User: How does a nanobody grip a site where aromatic and aliphatic side chains lie among charged residues and polar loop backbone? The target is a YdhG-like domain-containing protein from the Terrabacteria group.

Target sequence: MEKYNSFEEYIKPQSQRGREMLIELRSLILEAAPNVIESMGYGSPAFDLIPNAKLNDKIMLGGFKNHVSFYPHKDTIKVFKEELIPYKVLESTIQFSYKKDIPKDLVKRMVIHRFNKVNQK

Starting nanobody: QVQLVESGGGLVQAGGSLRLSCAVSGRTSSIYTMGWFRQAPGKEREFVATIRLSDDITLYADSVKGRFTISRDTAKNMVFLQMNSLKIEDTALYYCAVLDEDDSGPDVFPDLFSYWGQGTQVTVSS

The predicted pose of the binder on its target:
């Protein structure tokens, strides 16, 4: 939270490929769910699905040495598990290797699913 | 290759305090972040607090902010959780965990942590 005040500050120290992928993921999130509130949650880029979102109500991104990570929530990962077979997936995390293209349609559908889940309760 | 041993759990009345300790041994040179997670019966493991070793930046779950404090002793490879103003809903098995890769992600998701202790039980009674 204190280390970076904005998405732009966060991506400055990232590699060129990391910045490109983080910028692309941010764009896809905002296209899919234009009403999210951007923030810096827990030291990383966050997209609050409701005002004053807690951790479970944020979509988050992370930059790593050889991949970027997308955190759409474990419930959304479970729903899309068949389409996620080509990617490295943990319980709460999808890793997009620098060596692969981001699956744009899949990412947008996951964002829409998570946004609707949180806002239609 | 990394071993974690928690201690300090027990039975305490609501409003009371406990201090948890975690001793870390083995190949500690690669540890980037240390943290505490907890699991109540029938619930999923959840983030409580983390501390990044390079700069001592701490993160806290919203449910424990202002009540719990994470700290460490660099010389002894120990991490601590001071828990004040305990509530019945704080009852859980508390785990110490380490993340052993440098990253800039949100070190709050349990699946990012490579090594886990066996846990220490904290029970808060009314």
């Amino acid at each position: 939270m204190e280390k970076y005040n904005s998405f732009e500050e966060y991506i400055k120290p990232q590699s060129q490929r990391g910045r490109e992928m983080l910028i692309e993921l941010r764009s896809l999130i905002l296209e899919a769910a234009p009403n999210v509130i951007e923030s810096m949650g827990y030291g990383s880029p966050a997209f609050d699905l409701i005002p004053n979102a807690k951790l479970n109500d944020k979509i988050m991104l992370g930059g790593f040495k050889n991949h970027v990570s997308f955190y759409p929530h474990k419930d959304t990962i479970k729903v899309f598990k068949e389409e996620l077979i080509p990617y490295k997936v943990l319980e709460s995390t999808i890793q997009f290797s620098y060596k692969k293209d981001i699956p744009k349609d899949l990412v947008k559908r996951m964002v829409i699913h998570r946004f609707n889940k949180v806002n239609q309760k | 290759q990394v071993q974690l041993v928690e201690s300090g759990g027990g039975l305490v009345q609501a409003g009371g305090s406990l201090r948890l300790s975690c001793a870390v041994s083995g190949r500690t040179s690669s540890i980037y972040t240390m943290g505490w997670f907890r699991q109540a019966p029938g619930k999923e493991r959840e983030f409580v607090a983390t501390i990044r070793l390079s700069d001592d930046i701490t993160l806290y779950a919203d449910s424990v902010k202002g009540r719990f404090t994470i700290s460490r002793d660099t010389a002894k490879n120990m991490v601590f959780l001071q828990m004040n103003s305990l509530k019945i809903e704080d009852t859980a098995l508390y785990y110490c965990a380490v993340l052993d890769e440098d990253d800039s992600g949100p070190d709050v998701f349990p699946d990012l942590f490579s090594y886990w202790g066996q846990g220490t039980q904290v029970t808060v009674s009314s």

Reply: It has to cover the nonpolar surfaces while giving partners to the polar groups it shields from water. All structures and binding outcomes here are computer predictions, not measurements. Numbering is sequential along each chain, with no antibody scheme.

At the start, CDR3 makes most of the contacts, reaching from target Tyr10 across Met60 and Tyr71 to the loop of Leu90 to Thr93. Binder Phe47 and Leu59 rest against target Tyr42, and binder Glu44 forms a salt bridge with target Lys74.

User: What does D103E + S104T + G105K do in CDR3?

Reply: It is predicted to weaken binding. Originally, binder Asp103 lies against target Phe64, binder Ser104 hydrogen-bonds to target Tyr10, Gln14, Ser44 and Gly63, and binder Gly105 skims the surface. The mutant cannot be placed reliably, so its contacts are unknown and no single substitution can be blamed.

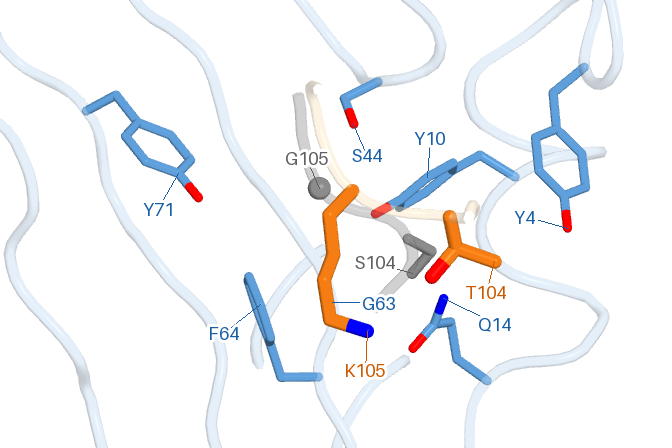
S104T and G105K near target Tyr10, Ser44 and Phe64, with old side chains gray, new ones orange and target residues blue. Each close-up shows one of several predicted models, with close polar atoms joined by dashes; some don't hold up in repeat predictions, and the text doesn't count them.

User: And L59F + G105D + L112F?

Reply: The modelled interface deteriorates. Binder Phe59 keeps the contact with target Tyr42, while binder Asp105 and Phe112, replacing residues that only grazed the target, both reach its Phe64. However, binder Ser104 loses hydrogen bonds to target Tyr10 and Ser44. The added bulk may displace CDR3, though the substitutions cannot be judged separately here.

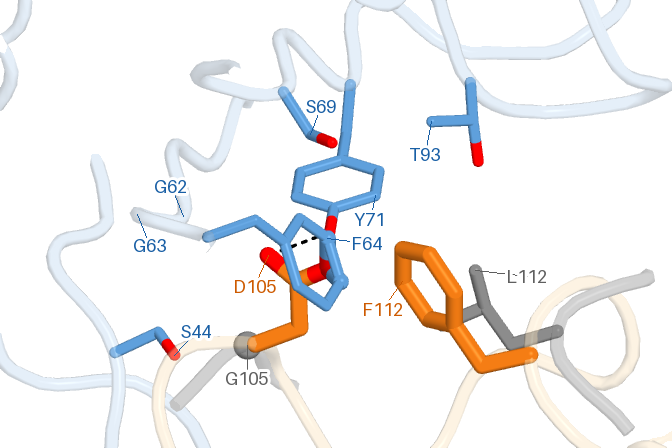
G105D and L112F beside target Ser44, Phe64, Tyr71 and Thr93.

User: What about S104N alone?

Reply: Predicted binding is essentially unchanged. Binder Asn104 gives up serine's side-chain hydrogen bonds, but still lies against target Tyr10 and keeps the backbone hydrogen bonds to target Tyr10 and Ser44. The hydroxyl itself therefore seems dispensable. The starting sequence remains the working design.

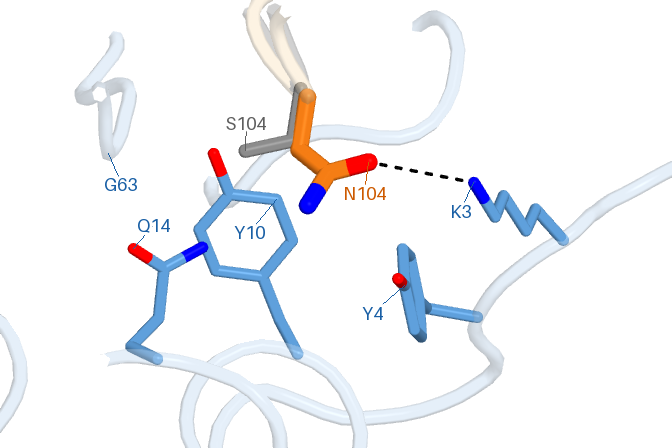
S104N among target Tyr10, Gln14 and Gly63.

User: What happens with P106G, further along CDR3?

Reply: The modelled interface holds about level. Binder Pro106 nestles against target Ser44, Met60 and Tyr71, whereas glycine hardly reaches the surface, and binder Ser104 loses its backbone bond to target Ser44. The contacts do not explain why these losses cost so little. Proline stays.

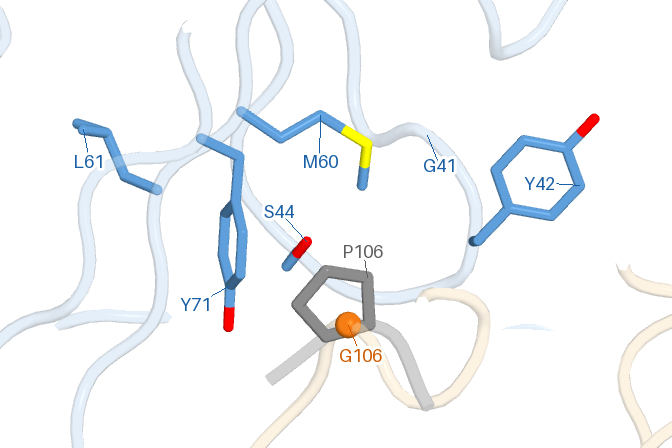
P106G facing target Ser44, Met60 and Tyr71.

User: How does D111S fare?

Reply: This substitution is predicted to impair binding. In CDR3, Asp111 hydrogen-bonds to the backbone of target Glu91 and Ser92, and to target Thr93. Serine retains only a contact with target Leu90. A carboxylate can accept hydrogen bonds from several loop donors at once, which a short hydroxyl probably cannot match.

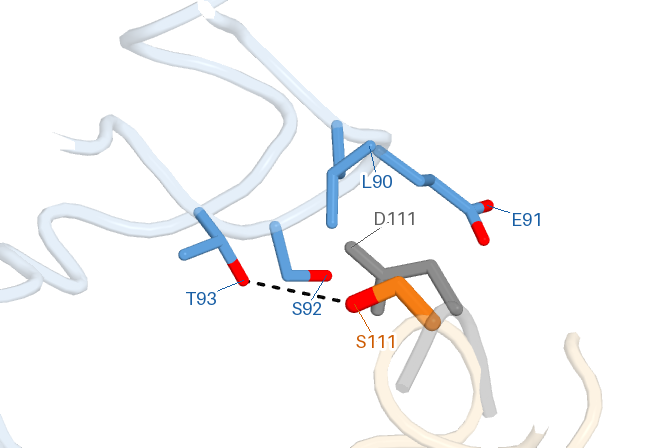
D111S at the target loop from Leu90 to Thr93.

User: And D103Y + G105R + D111F?

Reply: The mutant is predicted to weaken binding severely, and no dependable bound arrangement emerges. It replaces the aspartate beside target Phe64, puts a long side chain where glycine skimmed the surface, and removes the carboxylate that holds target Glu91 to Thr93. Any of these could contribute.

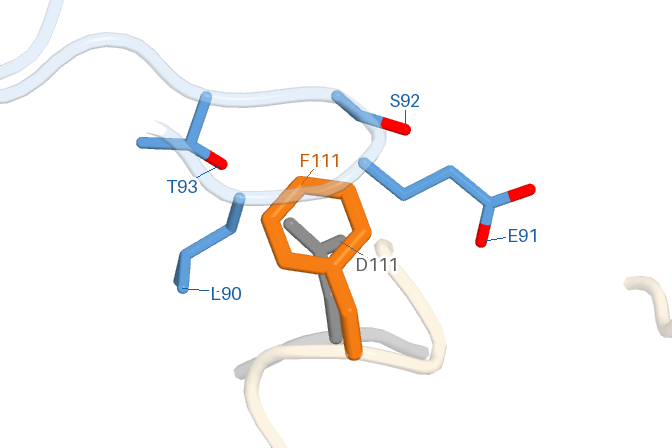
D111F, laid onto the earlier design's pose, beside target Leu90 to Thr93.

User: What does F109L do?

Reply: It makes little difference to predicted binding. Phe109 in CDR3 covers target Leu55, Met60, Tyr71 and Ser92. Leucine keeps all but Ser92, which gains a hydrogen bond from binder Asp111. This patch appears to accept a hydrophobic side chain with or without a ring. The working design keeps phenylalanine.

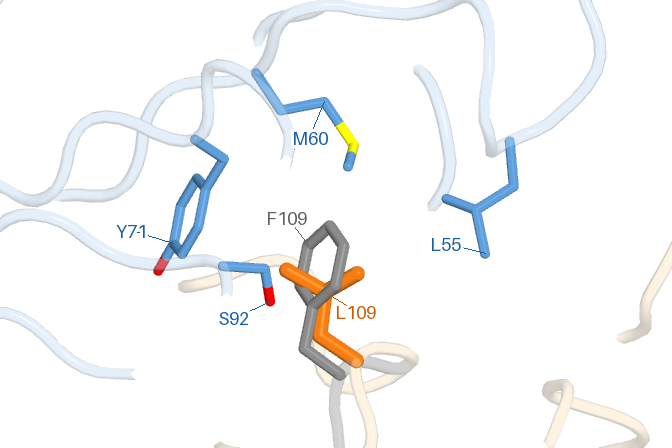
F109L against target Leu55, Met60, Tyr71 and Ser92.

User: What about L59F by itself, in CDR2?

Reply: It is predicted to strengthen binding, and this mutant becomes the working design. Leucine touches target Tyr42, while phenylalanine extends over target Gly43 too. Binder Asp111 also gains a hydrogen bond to target Ser92. A flat ring plausibly suits the backbone that glycine leaves exposed. This suggests that the earlier mutant containing L59F suffered from its other substitutions.

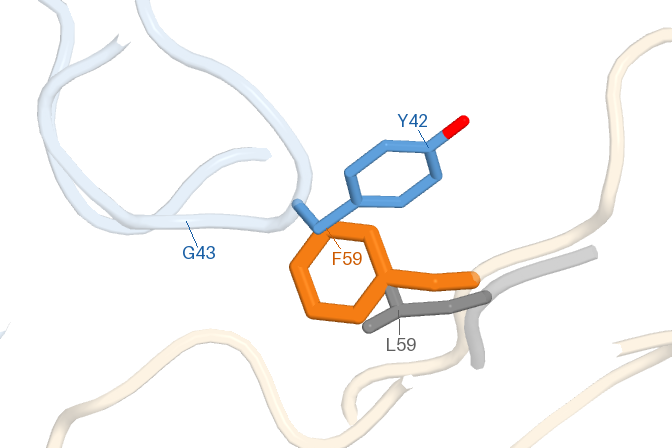
L59F beside target Tyr42 and Gly43.

User: How does D111N compare with that design?

Reply: The modelled interface deteriorates sharply. Binder Asn111 touches target Leu90 and bonds to target Thr93, but aspartate's hydrogen bonds to target Glu91 and Ser92 disappear. The side chains are nearly the same size, so the carboxylate's charge and accepting oxygens probably matter, enough to outweigh sitting near the negative target Glu91.

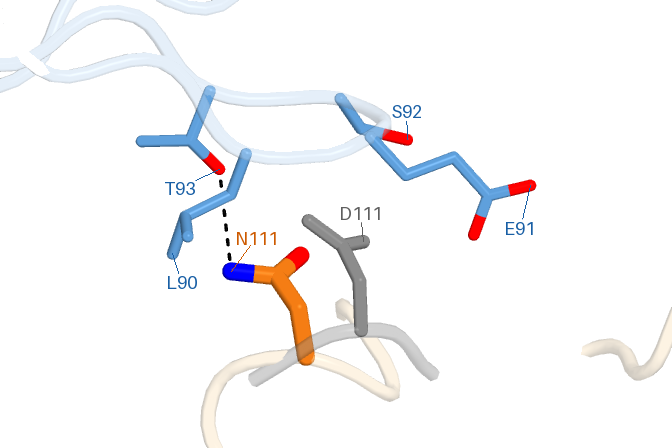
D111N with target Leu90, Glu91, Ser92 and Thr93.

User: And S104I?

Reply: Isoleucine here is predicted to impair binding. It only brushes the target, losing serine's hydrogen bonds to target Tyr10, Gln14, Ser44 and Gly63. Since asparagine is tolerated, the likely trouble is that a branched, nonpolar side chain keeps the binder backbone from settling into this polar spot.

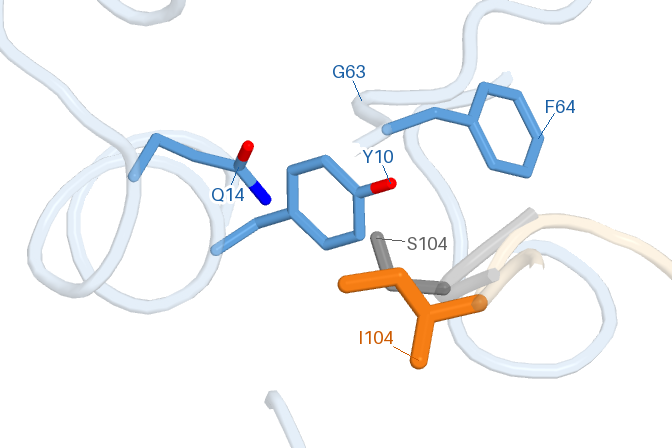
S104I near target Tyr10, Gln14, Gly63 and Phe64.

User: What comes of adding a hydroxyl with F59Y?

Reply: Predicted binding stays about the same. Binder Tyr59 still leans on target Tyr42 and trades close contact with target Gly43 for a hydrogen bond to its backbone. The exchange seems even, perhaps because the hydroxyl must shed water to make that bond. Phenylalanine is retained.

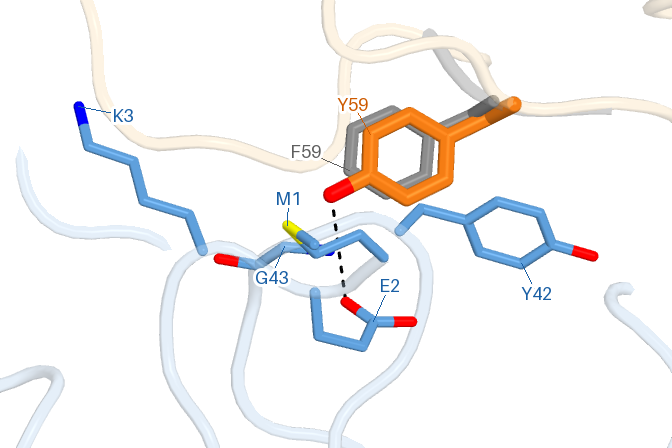
F59Y near target Tyr42, Gly43 and Met1 to Lys3.

User: What about D103G + S104N + L112Q?

Reply: Together they are predicted to improve binding, and all are carried forward. Binder Gly103 largely lets go of target Phe64, which binder Glu101 now contacts. Binder Asn104 pairs backbone to backbone with target Gly63, and the backbone of binder Gly105 bonds to target Ser44. Where leucine made only glancing contact, binder Gln112 lies against target Tyr71 and hydrogen-bonds to target Thr93. Binder Asp111 gives up some contact with target Glu91 and Ser92.

Glycine may let the loop reseat while glutamine adds a polar anchor. S104N alone was neutral in the starting design, but the gain cannot be assigned to any one substitution.

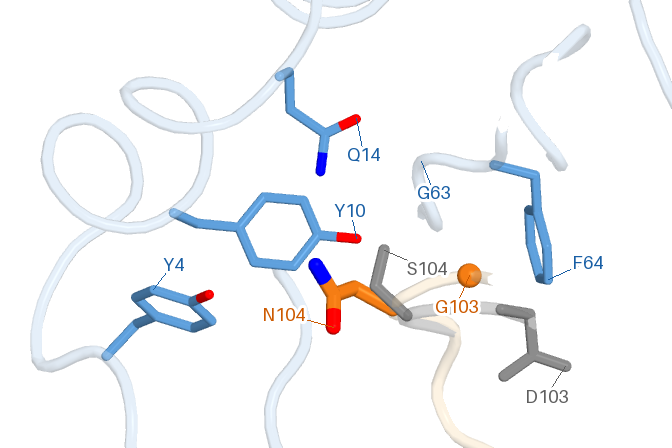
S104N and D103G beside target Tyr10, Gly63 and Phe64.

User: What does G105A do?

Reply: It is predicted to weaken binding greatly. Binder Ala105 touches target Phe64, but glycine's backbone hydrogen bond to target Ser44 is gone. The loop probably needs either glycine's close approach or its unusual backbone angles. That fits the earlier mutants with lysine, aspartate or arginine here, although those carry other substitutions too.

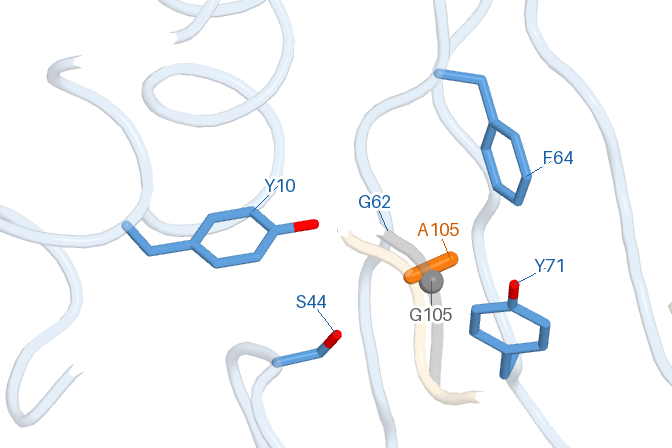
G105A among target Tyr10, Ser44, Gly62 and Phe64.

User: And F59Y + D102L + D111F?

Reply: The modelled interface deteriorates markedly. Binder Tyr59 again bonds to the backbone of target Gly43. Binder Leu102 has no lasting contact where aspartate grazed target Phe64 and Lys65, and binder Glu101 leaves target Phe64. Binder Phe111 touches target Leu90 and Ser92 but makes none of aspartate's hydrogen bonds. Given D111S and D111N, that loss is the likeliest cause, though D102L may contribute.

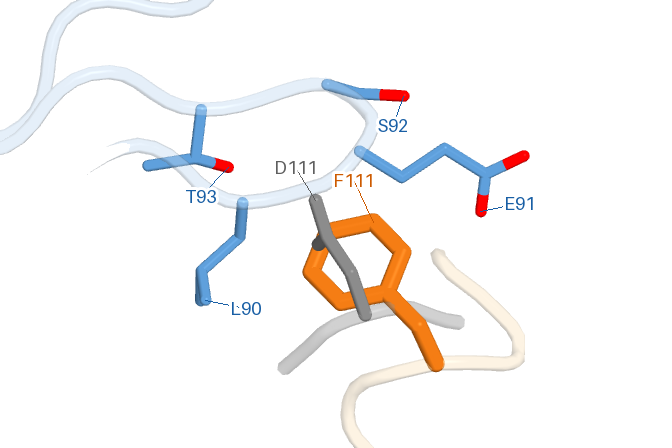
D111F at target Leu90, Glu91, Ser92 and Thr93.

User: What happens with L99R, at the base of CDR3?

Reply: The modelled interface improves, and the substitution joins the working design. Leucine has no persistent target contact, and arginine only grazes target Phe64, but binder Asp102 now settles against target Lys65. The effect may be indirect, with a positive charge organizing this acidic loop, though the contacts do not establish that.

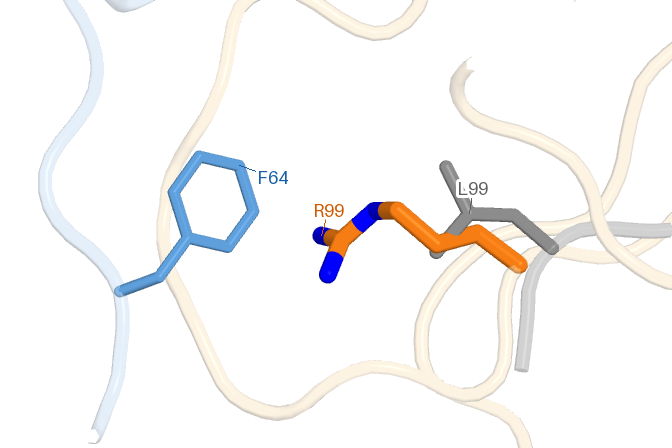
L99R near target Phe64.

User: How about I57L + F59N + G103N?

Reply: This combination is predicted to impair binding. In CDR2, Leu57 loses isoleucine's contact with target Glu2, and binder Asn59 keeps target Tyr42 but not Gly43. Binder Asn103 reaches target Phe64, yet binder Glu101 loses a hydrogen bond to target His67, and binder Asp102 parts from target Lys65. Both thinner CDR2 contact and a shifted CDR3 may be responsible. The working design is unchanged.

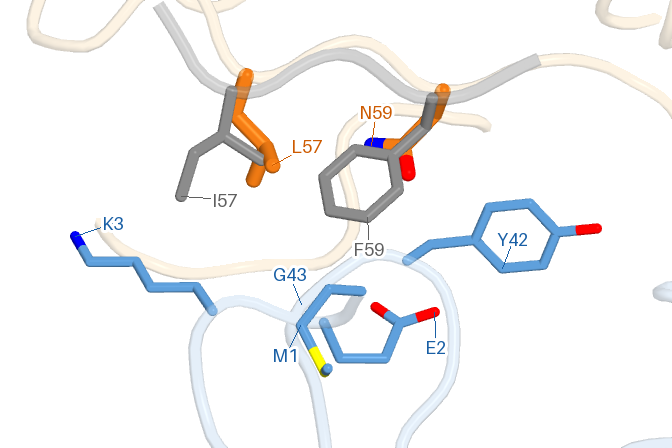
F59N and I57L near target Glu2, Tyr42 and Gly43.

User: Which design comes out best overall?

Reply: The one carrying L59F + L99R + D103G + S104N + L112Q, which is predicted to bind far better than the start, with a confidently modelled interface.

Final nanobody: QVQLVESGGGLVQAGGSLRLSCAVSGRTSSIYTMGWFRQAPGKEREFVATIRLSDDITFYADSVKGRFTISRDTAKNMVFLQMNSLKIEDTALYYCAVRDEDGNGPDVFPDQFSYWGQGTQVTVSS

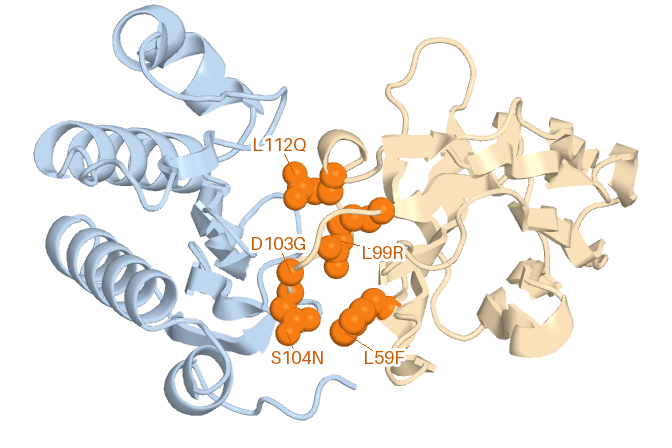
The whole final complex, with the target pale blue, the binder pale orange and side chains that differ from the start as orange spheres.

User: So what does this target want from a binder?

Reply: The predictions most clearly favor aspartate at binder position 111, bonding to the target's Glu91 to Thr93 loop, and glycine at 105, beside target Ser44. They favor an aromatic ring at binder 59, over target Tyr42 and Gly43, and a small polar residue, serine or asparagine, at binder 104. Arginine at binder 99 is favored too, as are glycine at 103 and glutamine at 112 when combined with asparagine at 104.

The hydrophobic patch around target Met60 and Tyr71 looks more forgiving, accepting phenylalanine or leucine at binder 109 and proline or glycine at 106. The predictions argue against removing the carboxylate at binder 111, adding a side chain at 105, or placing isoleucine at 104. Across these mutants, extra bulk does not make up for lost hydrogen bonds along CDR3.